# Editing a minibinder against release factor glutamine methyltransferase

Target, release factor glutamine methyltransferase: MKQHEVLRRASLFLEENNREPKMAELLLQHYLGVSRSKFFTMMNEEVPESVLNQFHHALTEHAETGVPFEHITGFASFYSRDFLVNEYTLIPRPETEELIAYVVQTASAEPMRIADIGTGSGIIAITLALELPQAIVYATDISKEALKLAEKNAARLGADITFLEGDYLEPLIDHKITTDLIISNPPYISPDEKMLLSDTVKNFDPKEALFAEDNGLAAYKAIIRRLRDTLNQNGGNVLFEIGHRQGSDVQGLLQTAIPEMDVSVIRDINGKQRIVHGFCDSLASDK

Starting binder: SPFSEPINQIRAIIDNVMREYPGDTKSEQHDKAEARVKERFKNSKIYGFILYLFDKLFLRALQ

A model of the two together, with the target as the first chain:
């Protein structure tokens, strides 16, 4: 049976069972063992019988129980590595890889002290530690469950990370840790936008990882408020992932809080605002 | 864009494969283009991201 026929039948079956049709694509792609772009080149190819058998078994289980895709696979791919995932952490987004590449491409040979704020499954912290073996990496999260998963991922992938439980920058401040880079992909979706999200997004991710008060800006404000207490006074960087319309708002928050900071909004491969980078070569401390 | 150079190089590889092998299936073109990108960027500091860029750019070229 050709791939497009398999997908059509599976999508109808999922709809009849009140499930998202896109799950058929995710499951079949998984059992074919191919990238997203490769998957879409194969629509007229025959699906192997062994793949069909595995696919139909998983598809039926999902249709009957609602078991999430990640519980079926146990992993998410990020920056060419597999990370354990669960219900307590955000499923890695492809766009977040652009943060990693930005840091790695611009990093000097000198060691950096890096803190990942709201680390979740550990994807940013662990990937940076593996890609920059000279870096000293800290990762914070308020969720004990997220940190348990991140520690398991770090051990499994061989990354050396110092994990700290706490709210935003507070664990760093309490331990008197200064950093050269604060990096974060915080929750930034406004609660008012909840009904615009697909059931797939709602079912995969904890709401604490998606939503932020104050029109999606509360997490940025909380981090920015304490940056002077944690950034290296001889120069420091902050890097945020942002929503595609948040560039000027987050840039404005940084420039207001730290007027000496040079702030840029960087667009992703699709031309959407994605990254806010703040840099300062001399930072005054108000002690 | 901080990735303009690798993006342009990957686009050129994809375009060249599609032009050089017009009789290939899209699956065969994909595999040839992927192999060339992997070889071209095998020593890149951002190799894991190069594979992400290829996936996005090839998918875009299918559309």
């Amino acid at each position: 049976m050709k791939q497009h026929e398999v997908l059509r039948r599976a999508s109808l079956f999922l709809e009849e069972n009140n499930r998202e049709p896109k799950m058929a694509e995710l499951l079949l792609q998984h059992y074919l063992g191919v990238s997203r772009s490769k998957f879409f080149t194969m629509m007229n190819e025959e699906v192997p019988e062994s793949v069909l058998n595995q696919f139909h078994h998983a598809l039926t289980e999902h249709a009957e129980t609602g078991v999430p895709f990640e519980h079926i696979t146990g992993f998410a791919s990020f920056y060419s590595r597999d990370f354990l995932v669960n219900e307590y952490t955000l499923i890695p987004r492809p766009e977040t890889e652009e943060l990693i590449a930005y840091v790695v491409q611009t990093a000097s040979a000198e060691p950096m002290r890096i803190a990942d704020i709201g680390t979740g499954s550990g994807i940013i912290a662990i990937t940076l530690a593996l890609e920059l073996p000279q870096a000293i990496v800290y990762a914070t999260d308020i969720s004990k469950e997220a940190l348990k998963l991140a520690e398991k991922n770090a051990a499994r992938l061989g990354a050396d990370i110092t994990f700290l439980e706490g709210d935003y920058l507070e664990p760093l401040i309490d331990h008197k840790i200064t950093t050269d880079l604060i990096i974060s992909n915080p929750p930034y979706i406004s609660p008012d936008e909840k009904m615009l999200l697909s059931d797939t997004v709602k079912n995969f991710d904890p709401k604490e990882a998606l939503f932020a008060e104050d029109n999606g800006l509360a997490a940025y404000k909380a981090i920015i408020r304490r940056l002077r207490d944690t950034l290296n006074q001889n120069g420091g960087n902050v890097l945020f992932e942002i929503g595609h319309r948040q560039g000027s708002d987050v840039q404005g928050l940084l420039q207001t809080a730290i007027p000496e900071m040079d702030v840029s909004v960087i667009r992703d491969i699709n031309g959407k605002q994605r990254i806010v980078h703040g840099f300062c070569d001399s930072l005054a401390s108000d002690k | 864009s901080p990735f303009s150079e690798p993006i342009n190089q990957i686009r050129a590889i994809i375009d060249n494969v599609m032009r050089e092998y017009p009789g290939d299936t899209k699956s065969e073109q994909h595999d040839k283009a992927e192999a060339r990108v992997k070889e071209r960027f095998k020593n890149s500091k951002i190799y894991g991201f190069i594979l992400y860029l290829f996936d996005k750019l090839f998918l875009r070229a299918l559309q």

All structures and binding changes here were predicted by computer, not measured in the lab.

## The binder's N-terminal loop and third helix

The first mutant, P2G/L59T, was compared with the starting design as the baseline. Binder Pro2 had rested on target Tyr102 and Ile266, and Leu59 on Ser37 and Phe40. According to the model, the pair greatly decreased binding. No reliable pose emerged, perhaps because both edits removed nonpolar surface.

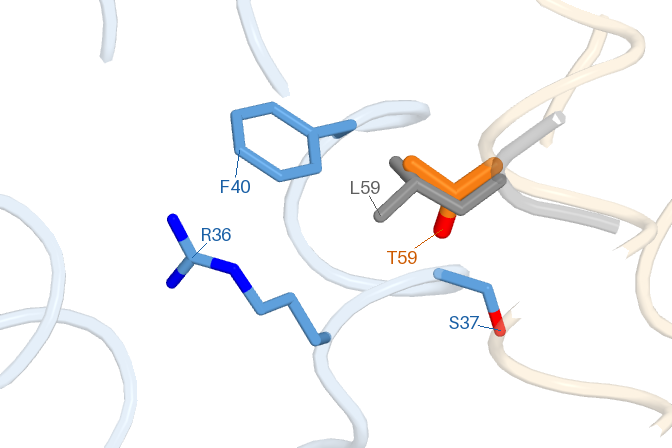
L59T beside target Arg36, Ser37 and Phe40, with the old side chain gray, the new one orange and target residues blue. Dashes in these pictures mark polar contacts in a single prediction; the text counts only contacts that most of the models share.

L51I/F58M changed Leu51, which grazed target Ser80, and Phe58, which lay against Ser37. It was expected to leave binding about as it was, and the baseline stood. Both replacements kept those contacts, suggesting that either site accepts another hydrophobic side chain.

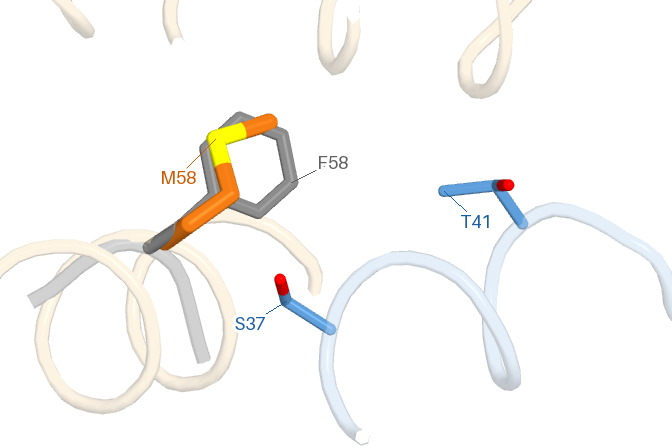
F58M with target Ser37 and Thr41.

L53Q/D55N replaced Leu53, at the fringe of target Ile269, and Asp55, which hydrogen-bonded to Ser35 and to the side chain and backbone of Ser37. The binder was predicted to be far looser than the baseline. It had no dependable pose to show which edit mattered.

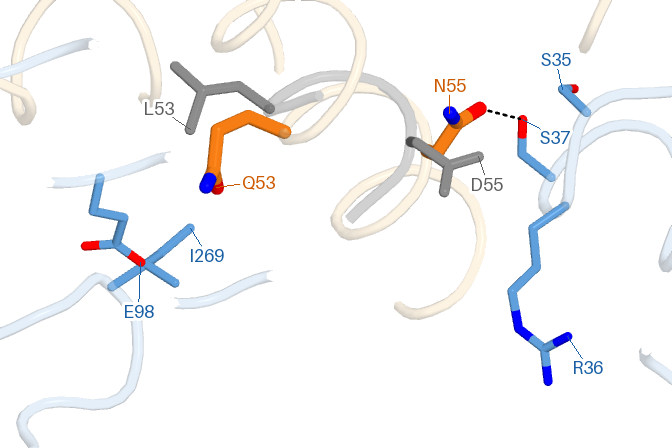
D55N and L53Q with target Ser35, Arg36, Ser37, Glu98 and Ile269.

K45I/G48M altered loop residue Lys45, which touched target Val104, and third-helix Gly48, which skimmed Tyr79, Ser80 and Glu97. It was computed to lower affinity. Ile45 reached Val104 and Gln105, and Met48 settled on Tyr79 and Ser80, so the added contacts did not explain the loss.

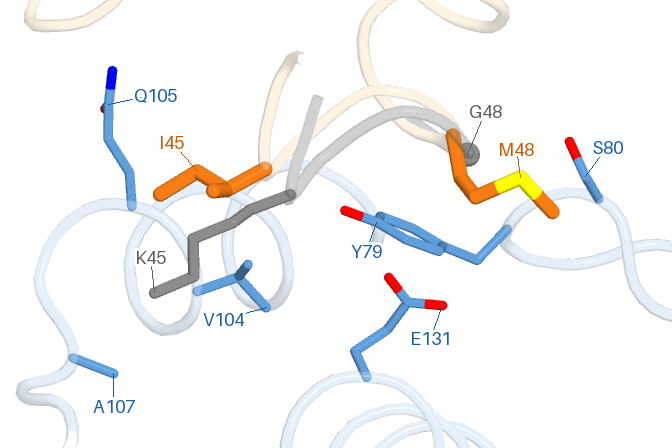
K45I and G48M with target Tyr79, Ser80, Val104, Gln105, Ala107 and Glu131.

## Around target Ser37 and Ile269

D31E/D55N lengthened second-helix Asp31, the salt-bridge partner of target Lys38, and again changed the serine-binding Asp55. The model indicated a large decrease in binding. The pose was again uncertain, casting suspicion on the shared D55N, though it was never tried alone. Asparagine trades a charged oxygen for a hydrogen-bond donor, which may suit the serines and backbone poorly.

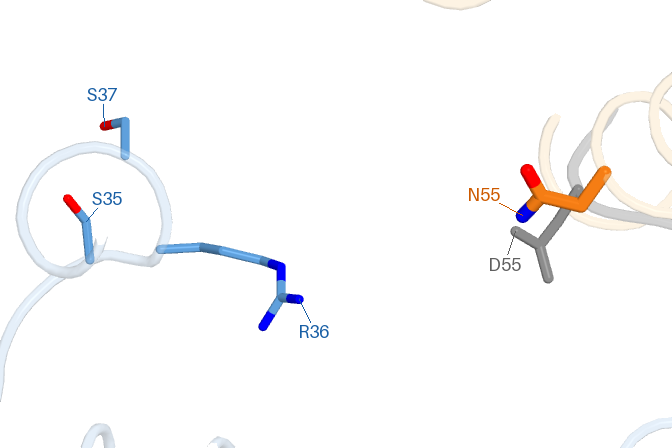
D55N with target Ser35, Arg36 and Ser37.

H30K/L57Y replaced His30, which hydrogen-bonded to target Ser37 and leaned on Lys38, and Leu57, which contacted Ile269. It was expected to weaken binding. Lys30 touched Ser37 without a hydrogen bond, Tyr57 only brushed Ile269, and the binder's Asp31 lost its salt bridge. A new positive charge near target Lys38 may have unsettled this polar patch.

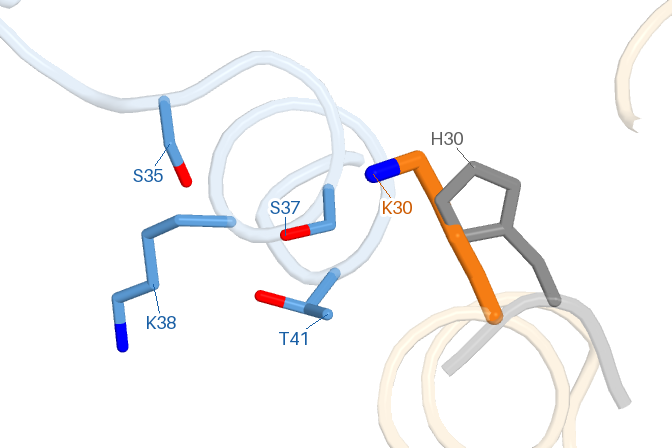
H30K with target Ser35, Ser37, Lys38 and Thr41.

D55R/K56T reversed the charge of Asp55, by the target's serines, and shortened Lys56, which scarcely met Ile269. The prediction was a looser binder than the baseline. Thr56 sat against Ile269, but Arg55 lay on Ser35 and Ser37 without hydrogen bonds, again suggesting that this site wants a short acceptor.

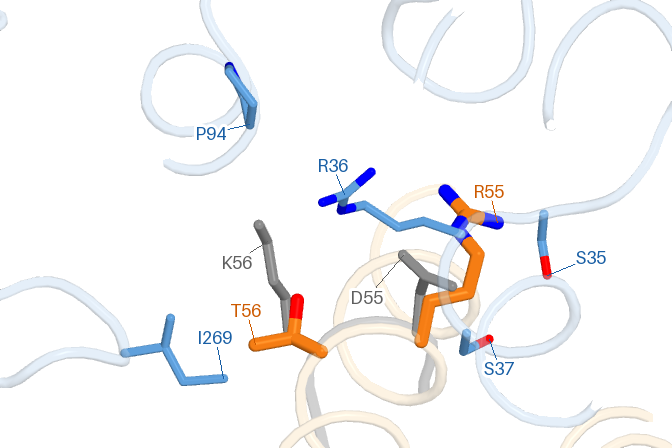
D55R and K56T with target Ser35, Arg36, Ser37, Pro94 and Ile269.

L59F/R60Y put aromatic rings in place of Leu59, on target Ser37 and Phe40, and Arg60, which hydrogen-bonded to Asn270 and the Ile269 backbone. Modelled affinity fell. Phe59 kept the same partners, while Tyr60 bonded only to Asn270. The lost backbone bond or the extra bulk at 59 could have been responsible.

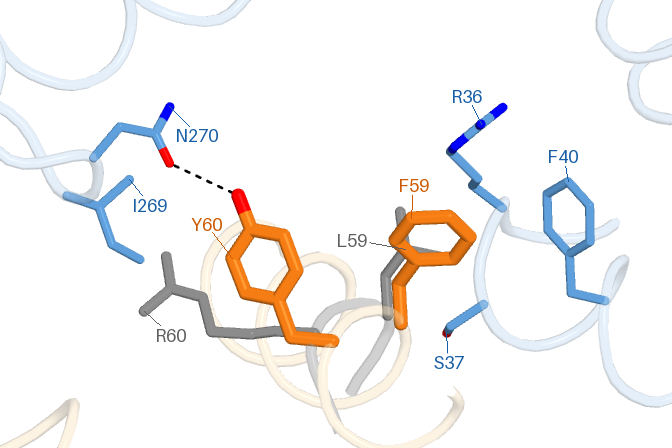
L59F and R60Y with target Arg36, Ser37, Phe40, Ile269 and Asn270.

## Target Tyr79 and the helix from Glu97 to Thr106

Q9E/G48K changed first-helix Gln9, which had no lasting target contact, and Gly48, at the edge of target Tyr79, Ser80 and Glu97. According to the model, it increased binding, and it became the baseline. Glu9 stayed out of contact, while Lys48 stretched across Tyr79, Ser80 and Arg81 despite Arg81's like charge. Since methionine had also reached this patch in a weaker mutant, the charged tip may have mattered, although partner edits clouded both results.

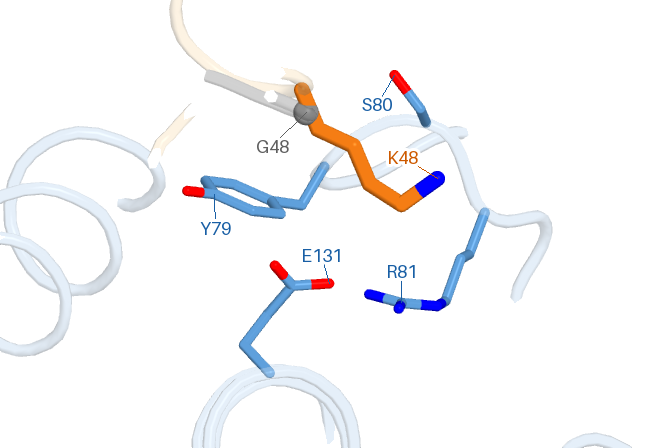
G48K with target Tyr79, Ser80, Arg81 and Glu131.

K48G/F49M removed that lysine and replaced Phe49, which nestled among target Tyr79, Glu97, Glu98 and Ala101. It was expected to weaken binding sharply. Gly48 made only glancing contact, while Met49 kept the ring's neighbors. Losing the lysine's reach probably hurt, and flexible methionine may have filled the site less well.

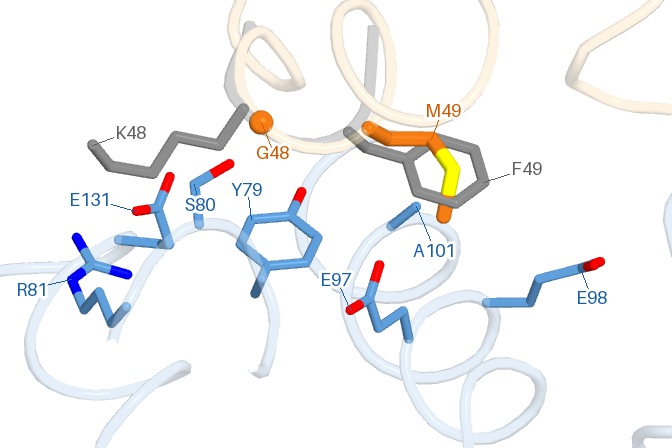
F49M and K48G with target Tyr79, Ser80, Arg81, Glu97, Glu98, Ala101 and Glu131.

P2F/Y52N exchanged Pro2, on target Tyr102 and Ile266, and Tyr52, on Pro94 and Glu97. The binder was predicted to be tighter and became the baseline. Phe2 spread over Tyr102, Gln105 and Thr106, and Asn52 hydrogen-bonded to Glu97. Broader cover of the helix, a polar partner for the glutamate, or both may have helped.

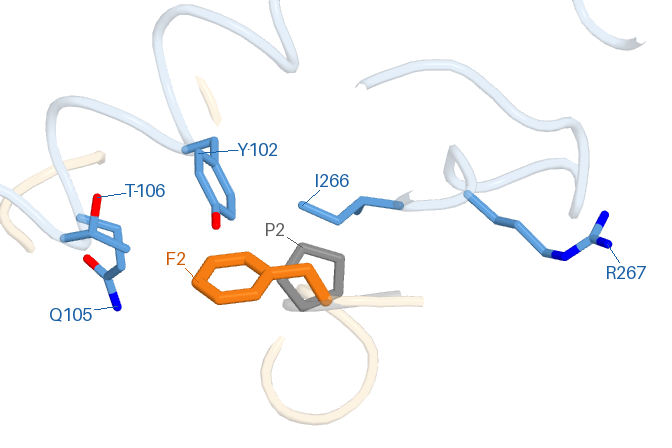
P2F with target Tyr102, Gln105, Thr106, Ile266 and Arg267.

## Contacts on both sides of the interface

I7V/L59V trimmed Ile7, against target Ile269, and Leu59, now against Arg36 and Phe40. It was computed to enhance affinity, and both edits were carried forward. Val7 held on to Ile269, and Val59 touched Arg36, Ser37 and Phe40. Binder Asn52 also gained a hydrogen bond to target Ser80, and Asp55 nestled against Ser37. Smaller hydrophobic side chains perhaps let the third helix seat better.

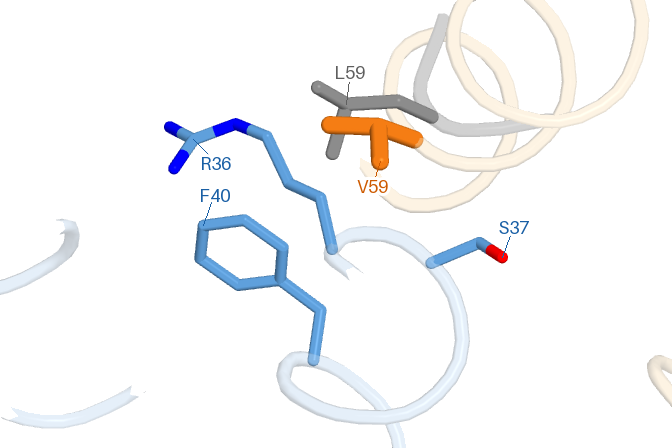
L59V with target Arg36, Ser37 and Phe40.

F49D/R60V replaced Phe49, between target Tyr79 and the Glu97 helix, and Arg60, bonded to Asn270. The model pointed to a large decrease in binding. No credible pose was found. Aspartate beside Glu97 and Glu98 would probably be repelled, and valine's side chain cannot hydrogen-bond.

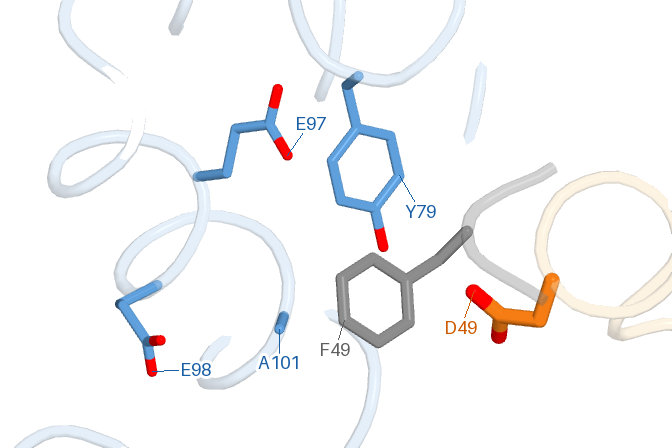
F49D with target Tyr79, Glu97, Glu98 and Ala101.

N52G/D55W changed two hydrogen-bonding residues: Asn52, paired with target Ser80 and Glu97, and Asp55, paired with Ser37. It was expected to weaken binding greatly. Gly52 lost steady contact and Trp55 merely grazed Arg36. The binder's Lys26, Ser27 and Asp31 also lost contacts with target Thr41 and Lys38, suggesting that the disturbance spread to the second helix.

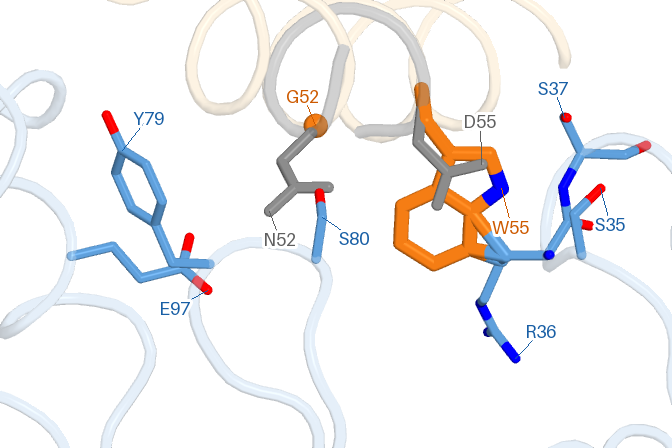
D55W and N52G with target Ser35, Arg36, Ser37, Tyr79, Ser80 and Glu97.

F3G/V59E replaced Phe3, which covered target Glu98, Ala101 and Tyr102, and Val59, on Arg36, Ser37 and Phe40. The predicted binder was far looser than the baseline. Gly3 made no stable contact. Glu59 formed a salt bridge with Arg36, but this apparently could not offset the missing ring, the charge beside Phe40, or both.

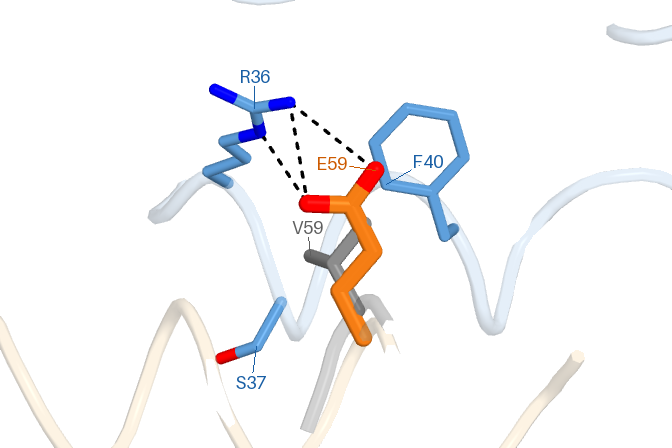
V59E with target Arg36, Ser37 and Phe40.

## The whole interface

The best design carried P2F/I7V/Q9E/G48K/Y52N/L59V and was predicted to bind far better than the start, with a confidently modelled interface.

Final binder: SFFSEPVNEIRAIIDNVMREYPGDTKSEQHDKAEARVKERFKNSKIYKFILNLFDKLFVRALQ

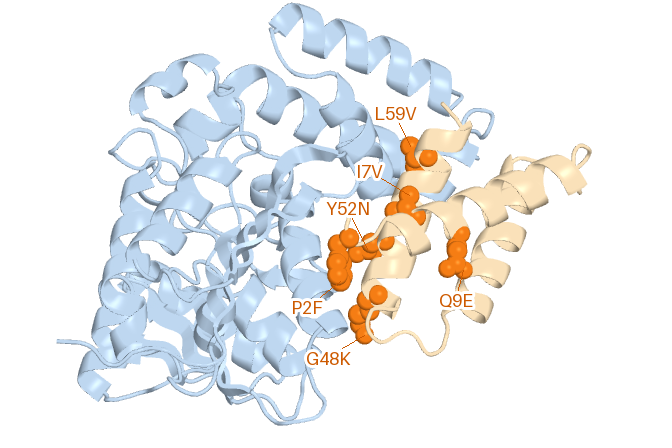
The final complex, with the target pale blue, the binder pale orange and side chains that differ from the start as orange spheres.

Every edit came paired with another, so individual preferences remain inferences. The predictions favored aromatic rings at binder positions 2, 3 and 49 along the target helix bearing Ala101 and Tyr102, with Ile46 alongside. They favored asparagine at 52 for target Ser80 and Glu97, and lysine at 48, which in the final model formed a salt bridge with target Glu131.

Around target Ser37 and Lys38, they favored keeping binder Asp55, His30 and Asp31, with a small hydrophobic residue at 59 against target Phe40. At target Ile269 and Asn270, they favored valine at binder position 7 and arginine at 60.

The predictions argued against replacing Asp55, putting polar or aromatic side chains at 59, placing an acid at 49, or cutting contact residues down to glycine.